# An antibody Fv against a Sulfobacillus AP2-like integrase N-terminal domain-containing protein

The starting design is an antibody Fv whose heavy chain (HC) lies mainly against a helix and strand of the target, while its light chain (LC) meets nearby loops. The target is an AP2-like integrase N-terminal domain-containing protein from Sulfobacillus, possibly just one domain of it.

Target: MSKRPKDPYAVEPRKLDSGRWKGRVVRYDPDTGKRREMTQTFDTKKDAKNWAEKEAAQYREDPQRTPLAKKR

Starting design: VH: QVQLVQSGAEVKKPGASVKVSCKASGYTFTSYRMNWVRQAPGQGLEWMGEIMPEFGVTFYDEKFQGRVTMTRDTSISTAYMELSRLRSDDTAVYYCARLSFGQRRGLDYWGQGTTVTVSS VL: DIQMTQSPSFLSASVGDRVTITCRASQSVYNYLAWYQQKPEKAPKRLIYKASTLQSGVPSRFSGSGSGTEFTLTISSLQPEDFATYYCQQYRFFPSTFGQGTKLEIK

Structure prediction before any mutation:
């Protein structure tokens, strides 16, 4: 069916106006190839970065997993 | 030996809140996601949501969004599920269940369940 | 959301019988499917994960097959301890979803 999707990756965290940090991870739908970005907000840049890197690694190991995004 | 031990049964009135705890032992608590699943009397299993204990990141089923809060305290390896604005159809057994490594193997260990009864 | 439809909802069978329970997903879940056994007043136990991988310690009379949208759980020769309710679960998508269950009773 679908080919192996492009590898997921962590995006550099973005500082919000609140002073908190947005962690960002990009993955690709294994069926459609559609780019999807998943985000979470953290008190520190370190946590935002670590979360995104771990999420990307987990999607890389398990590329067929396609969680539906929920609002914050 | 992996073990999930939940808090005891609760009886609540409509409109109240309930907070169920789930204490984990026998594994590294922050390395596995924790799920919450409920079961109304005589009914099937209903997934409520998931927490990543390391970061406190949560995902909820839309039907509970706004009423459910999942938290954890990593210092005592304990996950919590709080459901607010209770109604009679929230009467159920509430389970915590550990997600296998990498979400590849389903829910491998389950707590014993916590009965929550909501009656007027 | 992914709907998981089990059939049958209720099954009456005798010790020694071969039974098959099916689970259908409303869209492909690849092999991210588990089967659980639940006895009265107990938490579910995982029998099978990744559609066909038998959990360690589960008797070999249990087997799972399928991928994508259609899955089966087969018990090749029923034993008295197998009378329980069985659930499938997809864990590819959030929210994760369970089938409605199949209650297996002794005839």
């Amino acid at each position: 069916m679908s080919k192996r999707p492009k590898d997921p990756y962590a995006v550099e965290p973005r500082k919000l106006d609140s002073g908190r940090w947005k962690g960002r991870v990009v993955r690709y739908d294994p069926d459609t190839g559609k780019r999807r970005e998943m985000t979470q907000t953290f008190d520190t840049k370190k946590d935002a970065k670590n979360w995104a890197e771990k999420e990307a690694a987990q999607y890389r190991e398990d590329p067929q997993r396609t969680p539906l995004a929920k609002k914050r | 030996q992996v073990q999930l031990v939940q808090s005891g049964a609760e009886v609540k009135k409509p409109g109240a809140s309930v907070k169920v705890s789930c204490k984990a032992s026998g594994y590294t608590f922050t390395s596995y996601r924790m799920n919450w699943v409920r079961q109304a009397p005589g009914q099937g299993l209903e997934w409520m949501g998931e927490i990543m204990p390391e970061f406190g990141v949560t995902f909820y089923d839309e039907k509970f969004q706004g009423r459910v809060t999942m938290t954890r305290d990593t210092s005592i390896s304990t996950a919590y599920m709080e459901l607010s604005r209770l109604r009679s159809d929230d009467t159920a057994v509430y389970y915590c269940a550990r997600l296998s490594f990498g979400q590849r193997r389903g829910l491998d260990y389950w707590g014993q369940g916590t009965t929550v009864t909501v009656s007027s | 959301d992914i709907q998981m439809t089990q059939s049958p909802s209720f099954l009456s069978a005798s010790v020694g019988d071969r039974v098959t329970i099916t689970c259908r997903a409303s869209q492909s879940v690849y092999n991210y499917l588990a089967w659980y056994q639940q006895k009265p007043e107990k938490a579910p136990k995982r029998l099978i994960y990744k559609a066909s991988t038998l959990q360690s310690g589960v008797p070999s009379r249990f087997s799972g097959s399928g991928s994508g949208t259609e899955f089966t759980l087969t018990i090749s020769s029923l034993q008295p301890e197998d009378f329980a309710t069985y659930y499938c679960q997809q864990y590819r998508f959030f929210p994760s979803t369970f089938g409605q269950g199949t209650k297996l009773e002794i005839k």

All structures and binding changes here are computed predictions, not measurements. Numbering is sequential along each chain. Binder residues carry HC or LC, and all others are the target's.

Along the helix, HC R33 pairs with E55, HC E54 pairs with K54, and HC M52 and HC F55 rest against W51. HC V57 covers the strand. Among the loops, HC Q103 meets R65, HC R104 and LC Y32 meet D62, and LC Y30 and LC R92 hold D31. Each design is compared with its parent, the best design so far.

## The light-chain loops

Problem: Would LC Y32->A/LC R92->Y hurt the binder's grip on the target?

Solution: Yes, it is predicted to weaken binding. In the parent, LC Y32 hydrogen-bonds to D62 and lies against Q64 and R65, while LC R92 forms a salt bridge with D31. Alanine removes the ring and tyrosine removes the charge. The variant cannot be placed reliably, and neither mutation can be blamed alone.

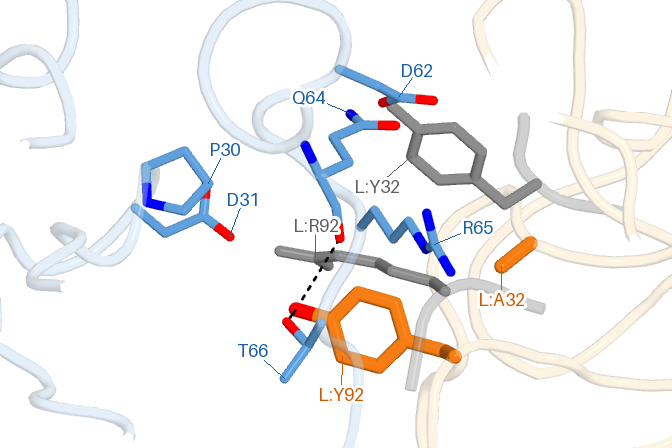
LC Y32->A/LC R92->Y near D31, D62, Q64 and R65, with old side chains gray, new ones orange and target residues blue. Each close-up shows one of several predicted models, with close polar atoms joined by dashes; the discussion ignores those that don't recur across predictions.

Problem: Say plainly whether LC R92->D helps or harms binding.

Solution: It harms predicted binding. No dependable pose emerges, but replacing the positive partner of D31 with another carboxylate probably turns attraction into repulsion.

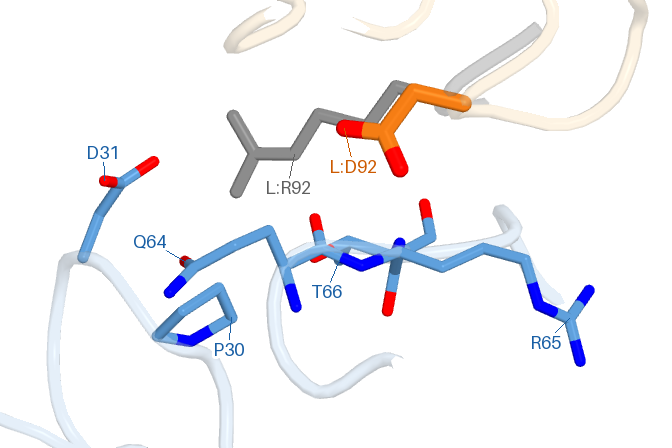
LC R92->D, laid onto the parent's pose, near D31, Q64 and T66.

## The strand and helix

Problem: How would binding shift if the binder took on HC V57->F?

Solution: It is expected to weaken. The compact valine in CDR-H2 fits against Q40 and F42. A phenyl ring may be too large for that space, though the variant's placement is too uncertain to confirm crowding.

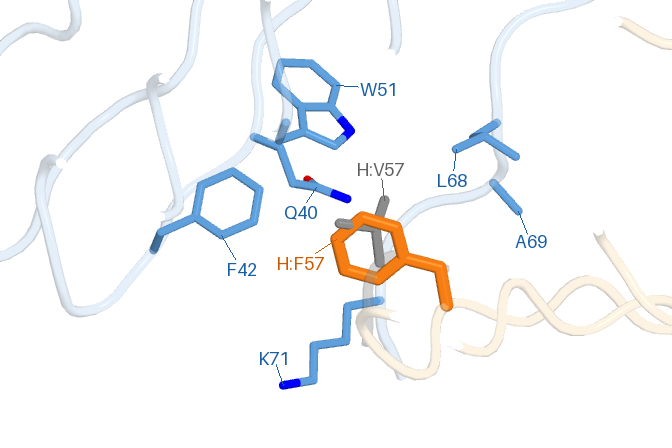
HC V57->F near Q40, F42 and W51.

Problem: Should HC R33->E be considered a gain-of-binding variant?

Solution: No, it loses predicted binding. This CDR-H1 arginine bridges to E55 and hydrogen-bonds to Q58, despite sitting near the positive R65. Glutamate yields no trustworthy pose. The result suggests that pairing with E55 matters more than relieving repulsion from R65.

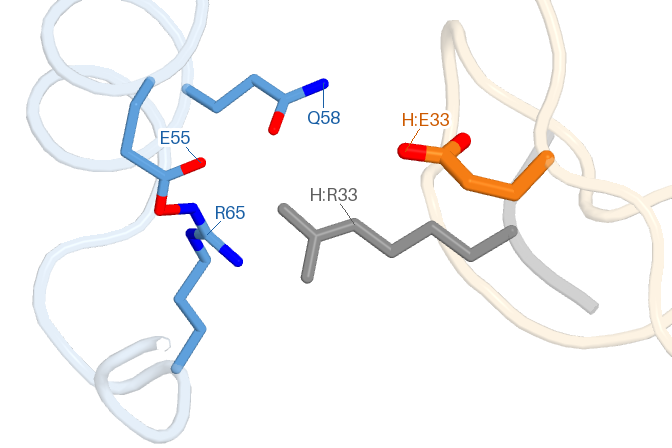
HC R33->E near E55, Q58 and R65.

## Around R65

Problem: Would HC Q103->G/LC F94->E make the binder better?

Solution: Probably, yes: predicted binding improves, and this design becomes the parent. Glutamine hydrogen-bonds to R65 and leans on it, whereas glycine bonds to it through the backbone. LC E94 keeps the phenylalanine's contact with P67 and adds L68. Elsewhere, HC R104 gains a salt bridge with E61, HC F55 reaches D47 and HC F59 reaches L68. A more flexible CDR-H3 and an acid near R65 could each help, but their effects are not separated.

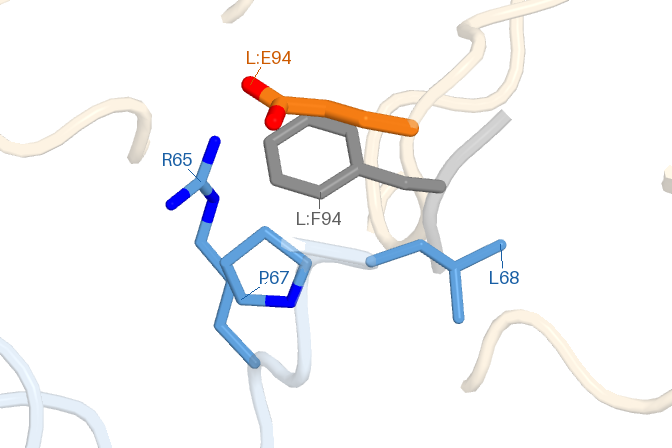
LC F94->E near R65, P67 and L68.

Problem: Is binding lost with LC Y91->N?

Solution: No, the prediction is a gain, and the mutation is carried forward. Either residue only grazes R65, so direct contact does not explain it. The smaller side chain may let CDR-H3 settle differently: HC F101 now meets E61, and the HC G103 backbone switches from R65 to D62. HC R104 trades its E61 salt bridge for a bond to that residue's backbone, while LC Y32 loses a hydrogen bond to D62.

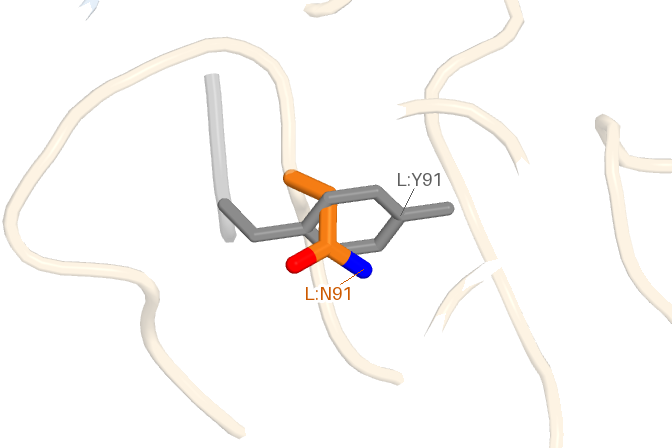
LC Y91->N, with no target residue close enough to be drawn.

## The contacts at K54 and T66

Problem: Would HC E54->D hurt the binder's grip?

Solution: Yes, modelled binding weakens sharply. The parent's glutamate forms a salt bridge with K54 on the helix. Aspartate keeps the charge but is one methylene shorter, so reach may matter, although there is no reliable pose to check.

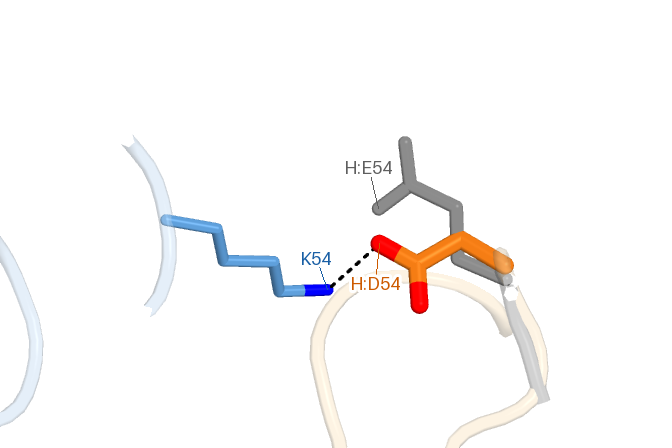
HC E54->D near the target's K54.

Problem: Does LC F93->Q help or harm binding?

Solution: It harms binding in the prediction. Glutamine touches T66 just as phenylalanine does, but neighbouring LC R92 loses its salt bridge with D31, even as HC R104 regains one with E61. The ring may help hold CDR-L3 in position.

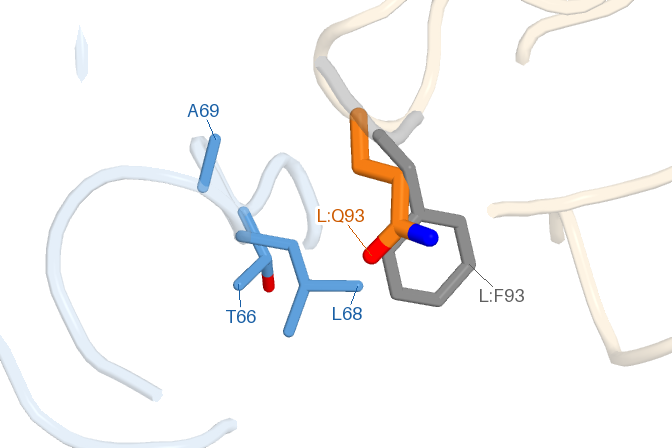
LC F93->Q near T66, L68 and A69.

Problem: How would binding shift with HC E54->W?

Solution: It is expected to weaken greatly. Tryptophan lies against K54 but cannot pair with its charge. That packing, even with a new backbone bond between LC E94 and L68, appears a poor substitute for the salt bridge.

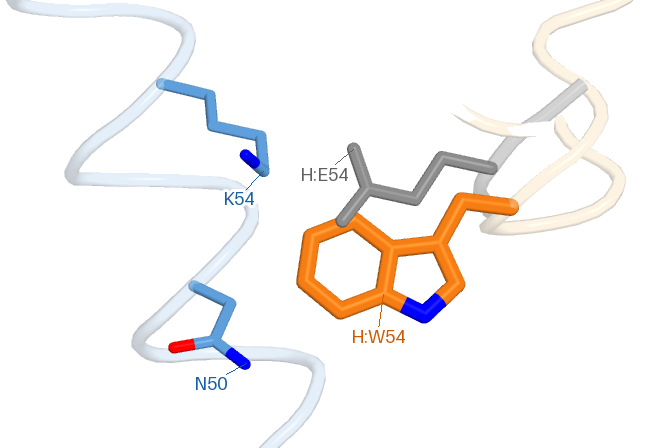
HC E54->W near the target's N50 and K54.

## CDR-H3 at the end of the helix

Problem: Should HC R104->G count as a gain-of-binding variant?

Solution: Yes, it gains predicted binding and becomes the parent. Arginine bridges to D62 and bonds to the E61 backbone, whereas glycine offers its own backbone to D62. The HC G102 backbone now bonds to Q58 and R65, and LC K50 takes over the D62 salt bridge, though LC Y32 loses bonds to the D62 and R65 backbones. Removing the long side chain plausibly lets the loop's main chain fit more closely.

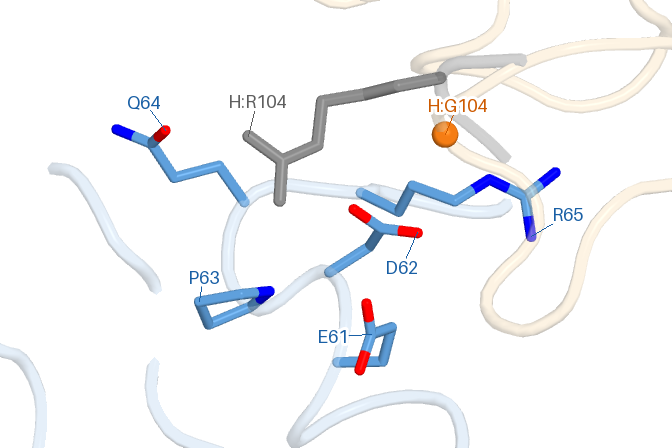
HC R104->G near E61, D62 and R65.

Problem: Would HC G102->K make the binder better?

Solution: Probably not; computed binding looks worse. Lysine gains a salt bridge with E61, but the glycine's backbone bonds to Q58 and R65 disappear. HC F101 also stops packing against A57 and Q58, although its backbone now bonds to Q58. A side chain here seems to disturb the loop's fit.

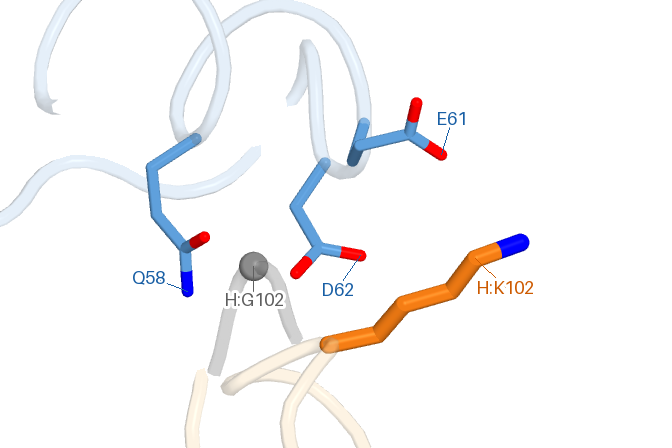
HC G102->K near Q58, E61 and D62.

Problem: Is binding lost with HC G103->E?

Solution: No, predicted binding is roughly preserved, and the parent keeps glycine. Glutamate retains the backbone bond to D62, adds one to Q58 and forms a salt bridge with R65. However, it sits near the negative E55, HC M52 loses contact with E55, and HC G102 loses its bond to R65. Gains and losses appear to cancel.

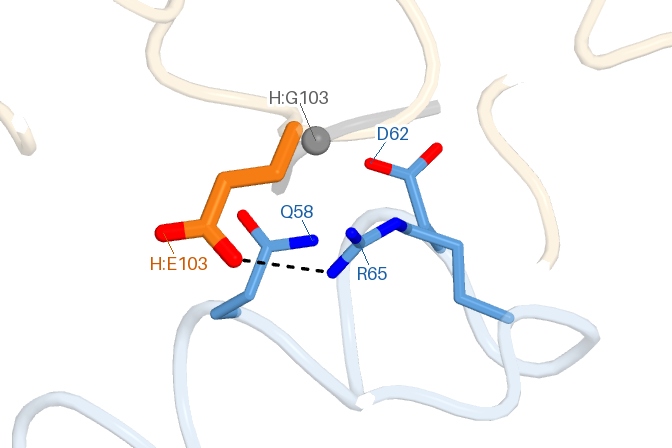
HC G103->E near Q58, D62 and R65.

## The flanks at Q64 and K54

Problem: Would LC Y30->T/LC Y32->H hurt the binder's grip?

Solution: Yes, predicted binding falls steeply. Threonine keeps contact with Q64 but gives up P30 and the hydrogen bond to D31. Histidine bonds to D62 but no longer touches Q64 or R65. HC F55 and HC F101 also lose some packing. The larger tyrosines probably span these loops better, though their separate contributions are unknown.

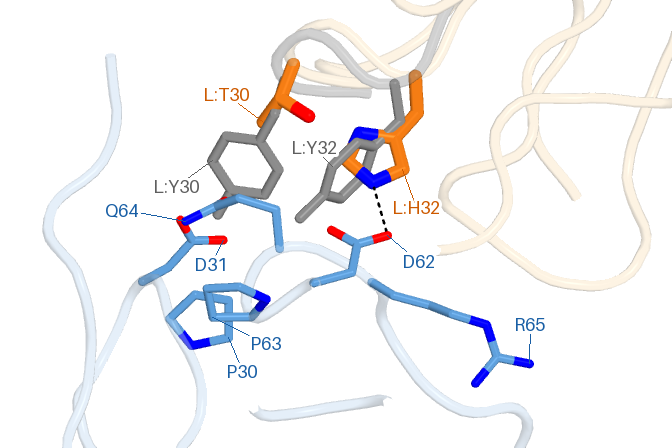
LC Y30->T/LC Y32->H near P30, D31, D62 and Q64.

Problem: Say plainly whether HC E54->K helps or harms binding.

Solution: It harms modelled binding severely. The new lysine finds no stable partner and is presumably repelled by the target's K54. HC G102 also loses its backbone bonds. Together with aspartate and tryptophan, this suggests that the position needs both negative charge and glutamate's length.

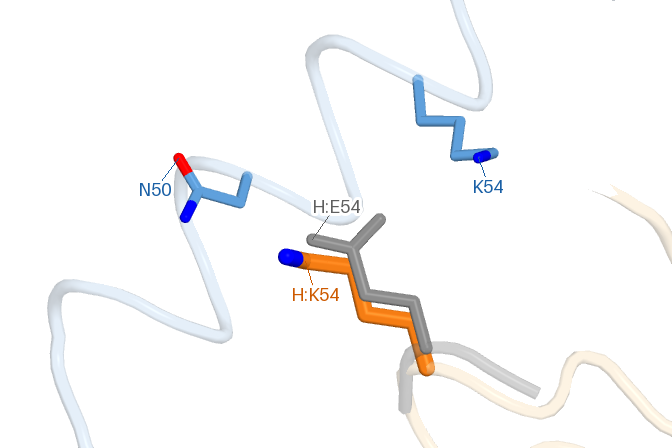
HC E54->K near the target's N50 and K54.

## Around E61 and D62

Problem: How would binding shift if the binder took on HC G102->I?

Solution: It is predicted to weaken. Isoleucine rests against E61 but, like lysine, forfeits the backbone bonds to Q58 and R65 and the packing of HC F101 against A57 and Q58. Such similar losses from charged and hydrophobic residues point to a need for glycine's small size or flexibility.

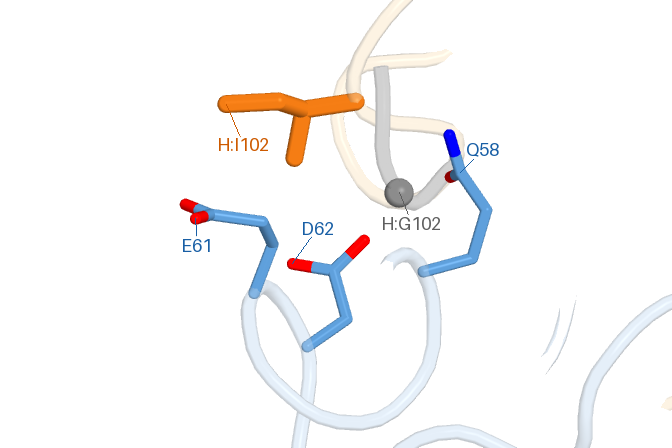
HC G102->I near Q58, E61 and D62.

Problem: Should HC G103->A/LC N91->H be considered a gain-of-binding variant?

Solution: No, it loses a great deal of predicted binding. Alanine keeps the backbone bond to D62, but histidine only brushes R65, to which the parent's LC N91 backbone bonds. HC F101 loses A57 and E61, and HC M52 loses E55. Since HC position 103 tolerates glutamate, bulk at LC position 91 is a plausible cause, but histidine is not tested alone.

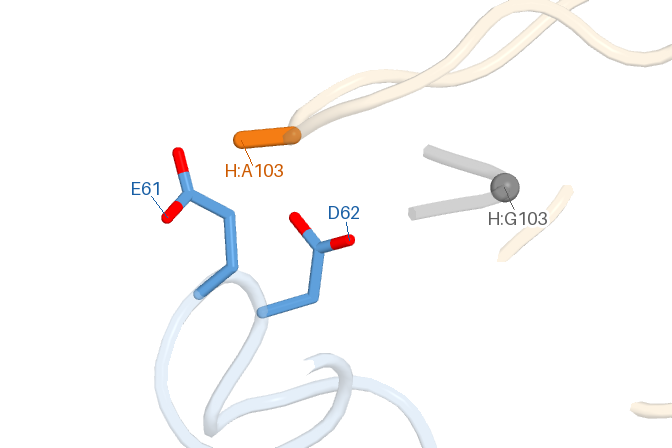
HC G103->A near E61 and D62, with the parent laid onto the new pose.

Problem: Would LC Y32->R make the binder better?

Solution: Probably not; the prediction looks worse. Arginine bridges to D62 and still touches Q64, but loses the tyrosine's packing against R65 and its bond to the Q64 backbone. The bonds from HC G102 to R65 and HC G103 to D62 also vanish. The ring may support this arrangement better than an added charge does.

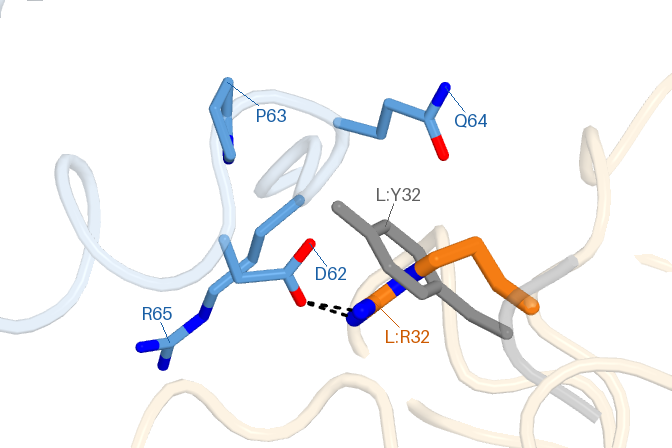
LC Y32->R near D62, Q64 and R65.

Problem: Is binding lost with HC F101->W/HC G104->Y?

Solution: Yes, computed binding declines. Phenylalanine lies across A57, Q58 and E61, whereas tryptophan keeps only E61. Tyrosine skims D62 without the glycine's backbone bond, and HC G102 lets go of Q58 and R65, although HC E50 gains a salt bridge with R65. Added bulk at either position could unseat the loop.

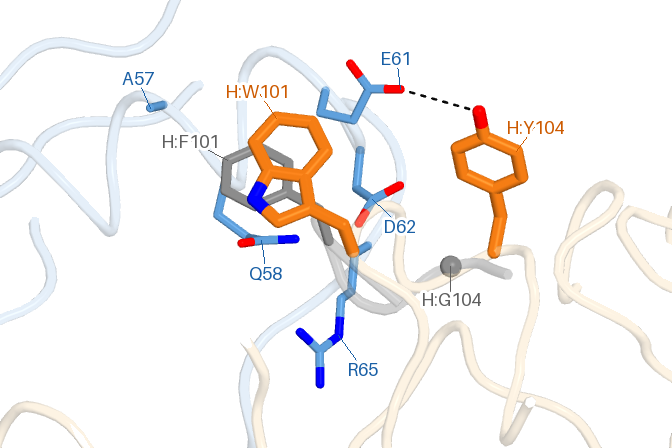
HC F101->W/HC G104->Y near A57, Q58, E61 and D62.

## The whole interface

The best design carries HC Q103->G/HC R104->G/LC Y91->N/LC F94->E. It is predicted to bind far better than the start, with moderate confidence in the modelled interface.

Best design: VH: QVQLVQSGAEVKKPGASVKVSCKASGYTFTSYRMNWVRQAPGQGLEWMGEIMPEFGVTFYDEKFQGRVTMTRDTSISTAYMELSRLRSDDTAVYYCARLSFGGGRGLDYWGQGTTVTVSS VL: DIQMTQSPSFLSASVGDRVTITCRASQSVYNYLAWYQQKPEKAPKRLIYKASTLQSGVPSRFSGSGSGTEFTLTISSLQPEDFATYYCQQNRFEPSTFGQGTKLEIK

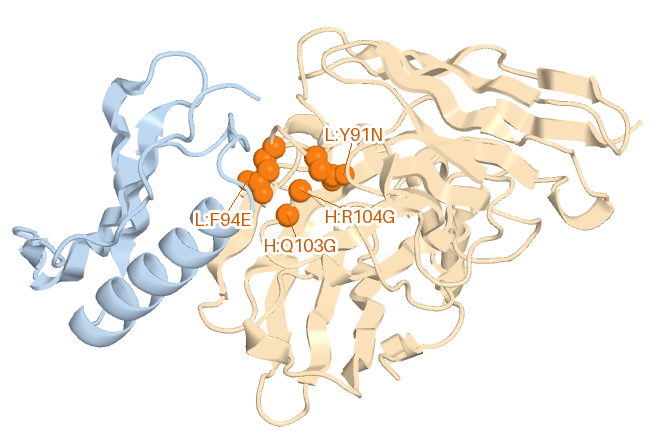
The whole complex, with the target pale blue, the binder pale orange and side chains that differ from the start as orange spheres.

Along the helix and strand, the predictions favor HC E54 opposite K54, HC R33 opposite E55 and a compact HC V57, with HC M52 and HC F55 supplying hydrophobic packing around W51. In CDR-H3, they favor HC F101 followed by glycines whose backbone meets Q58, D62 and R65, though HC position 103 also accepts glutamate.

Across the target's loops, they favor aromatic LC Y30, LC Y32 and LC F93, a small LC N91, and a positive LC R92 facing D31. The best design also pairs HC R105 with E61, LC K50 with D62 and LC E94 with R65. The predictions argue against shortening or neutralizing HC E54, reversing the charges that face K54, E55 or D31, removing those light-chain rings, and adding bulk at HC V57 or HC G102.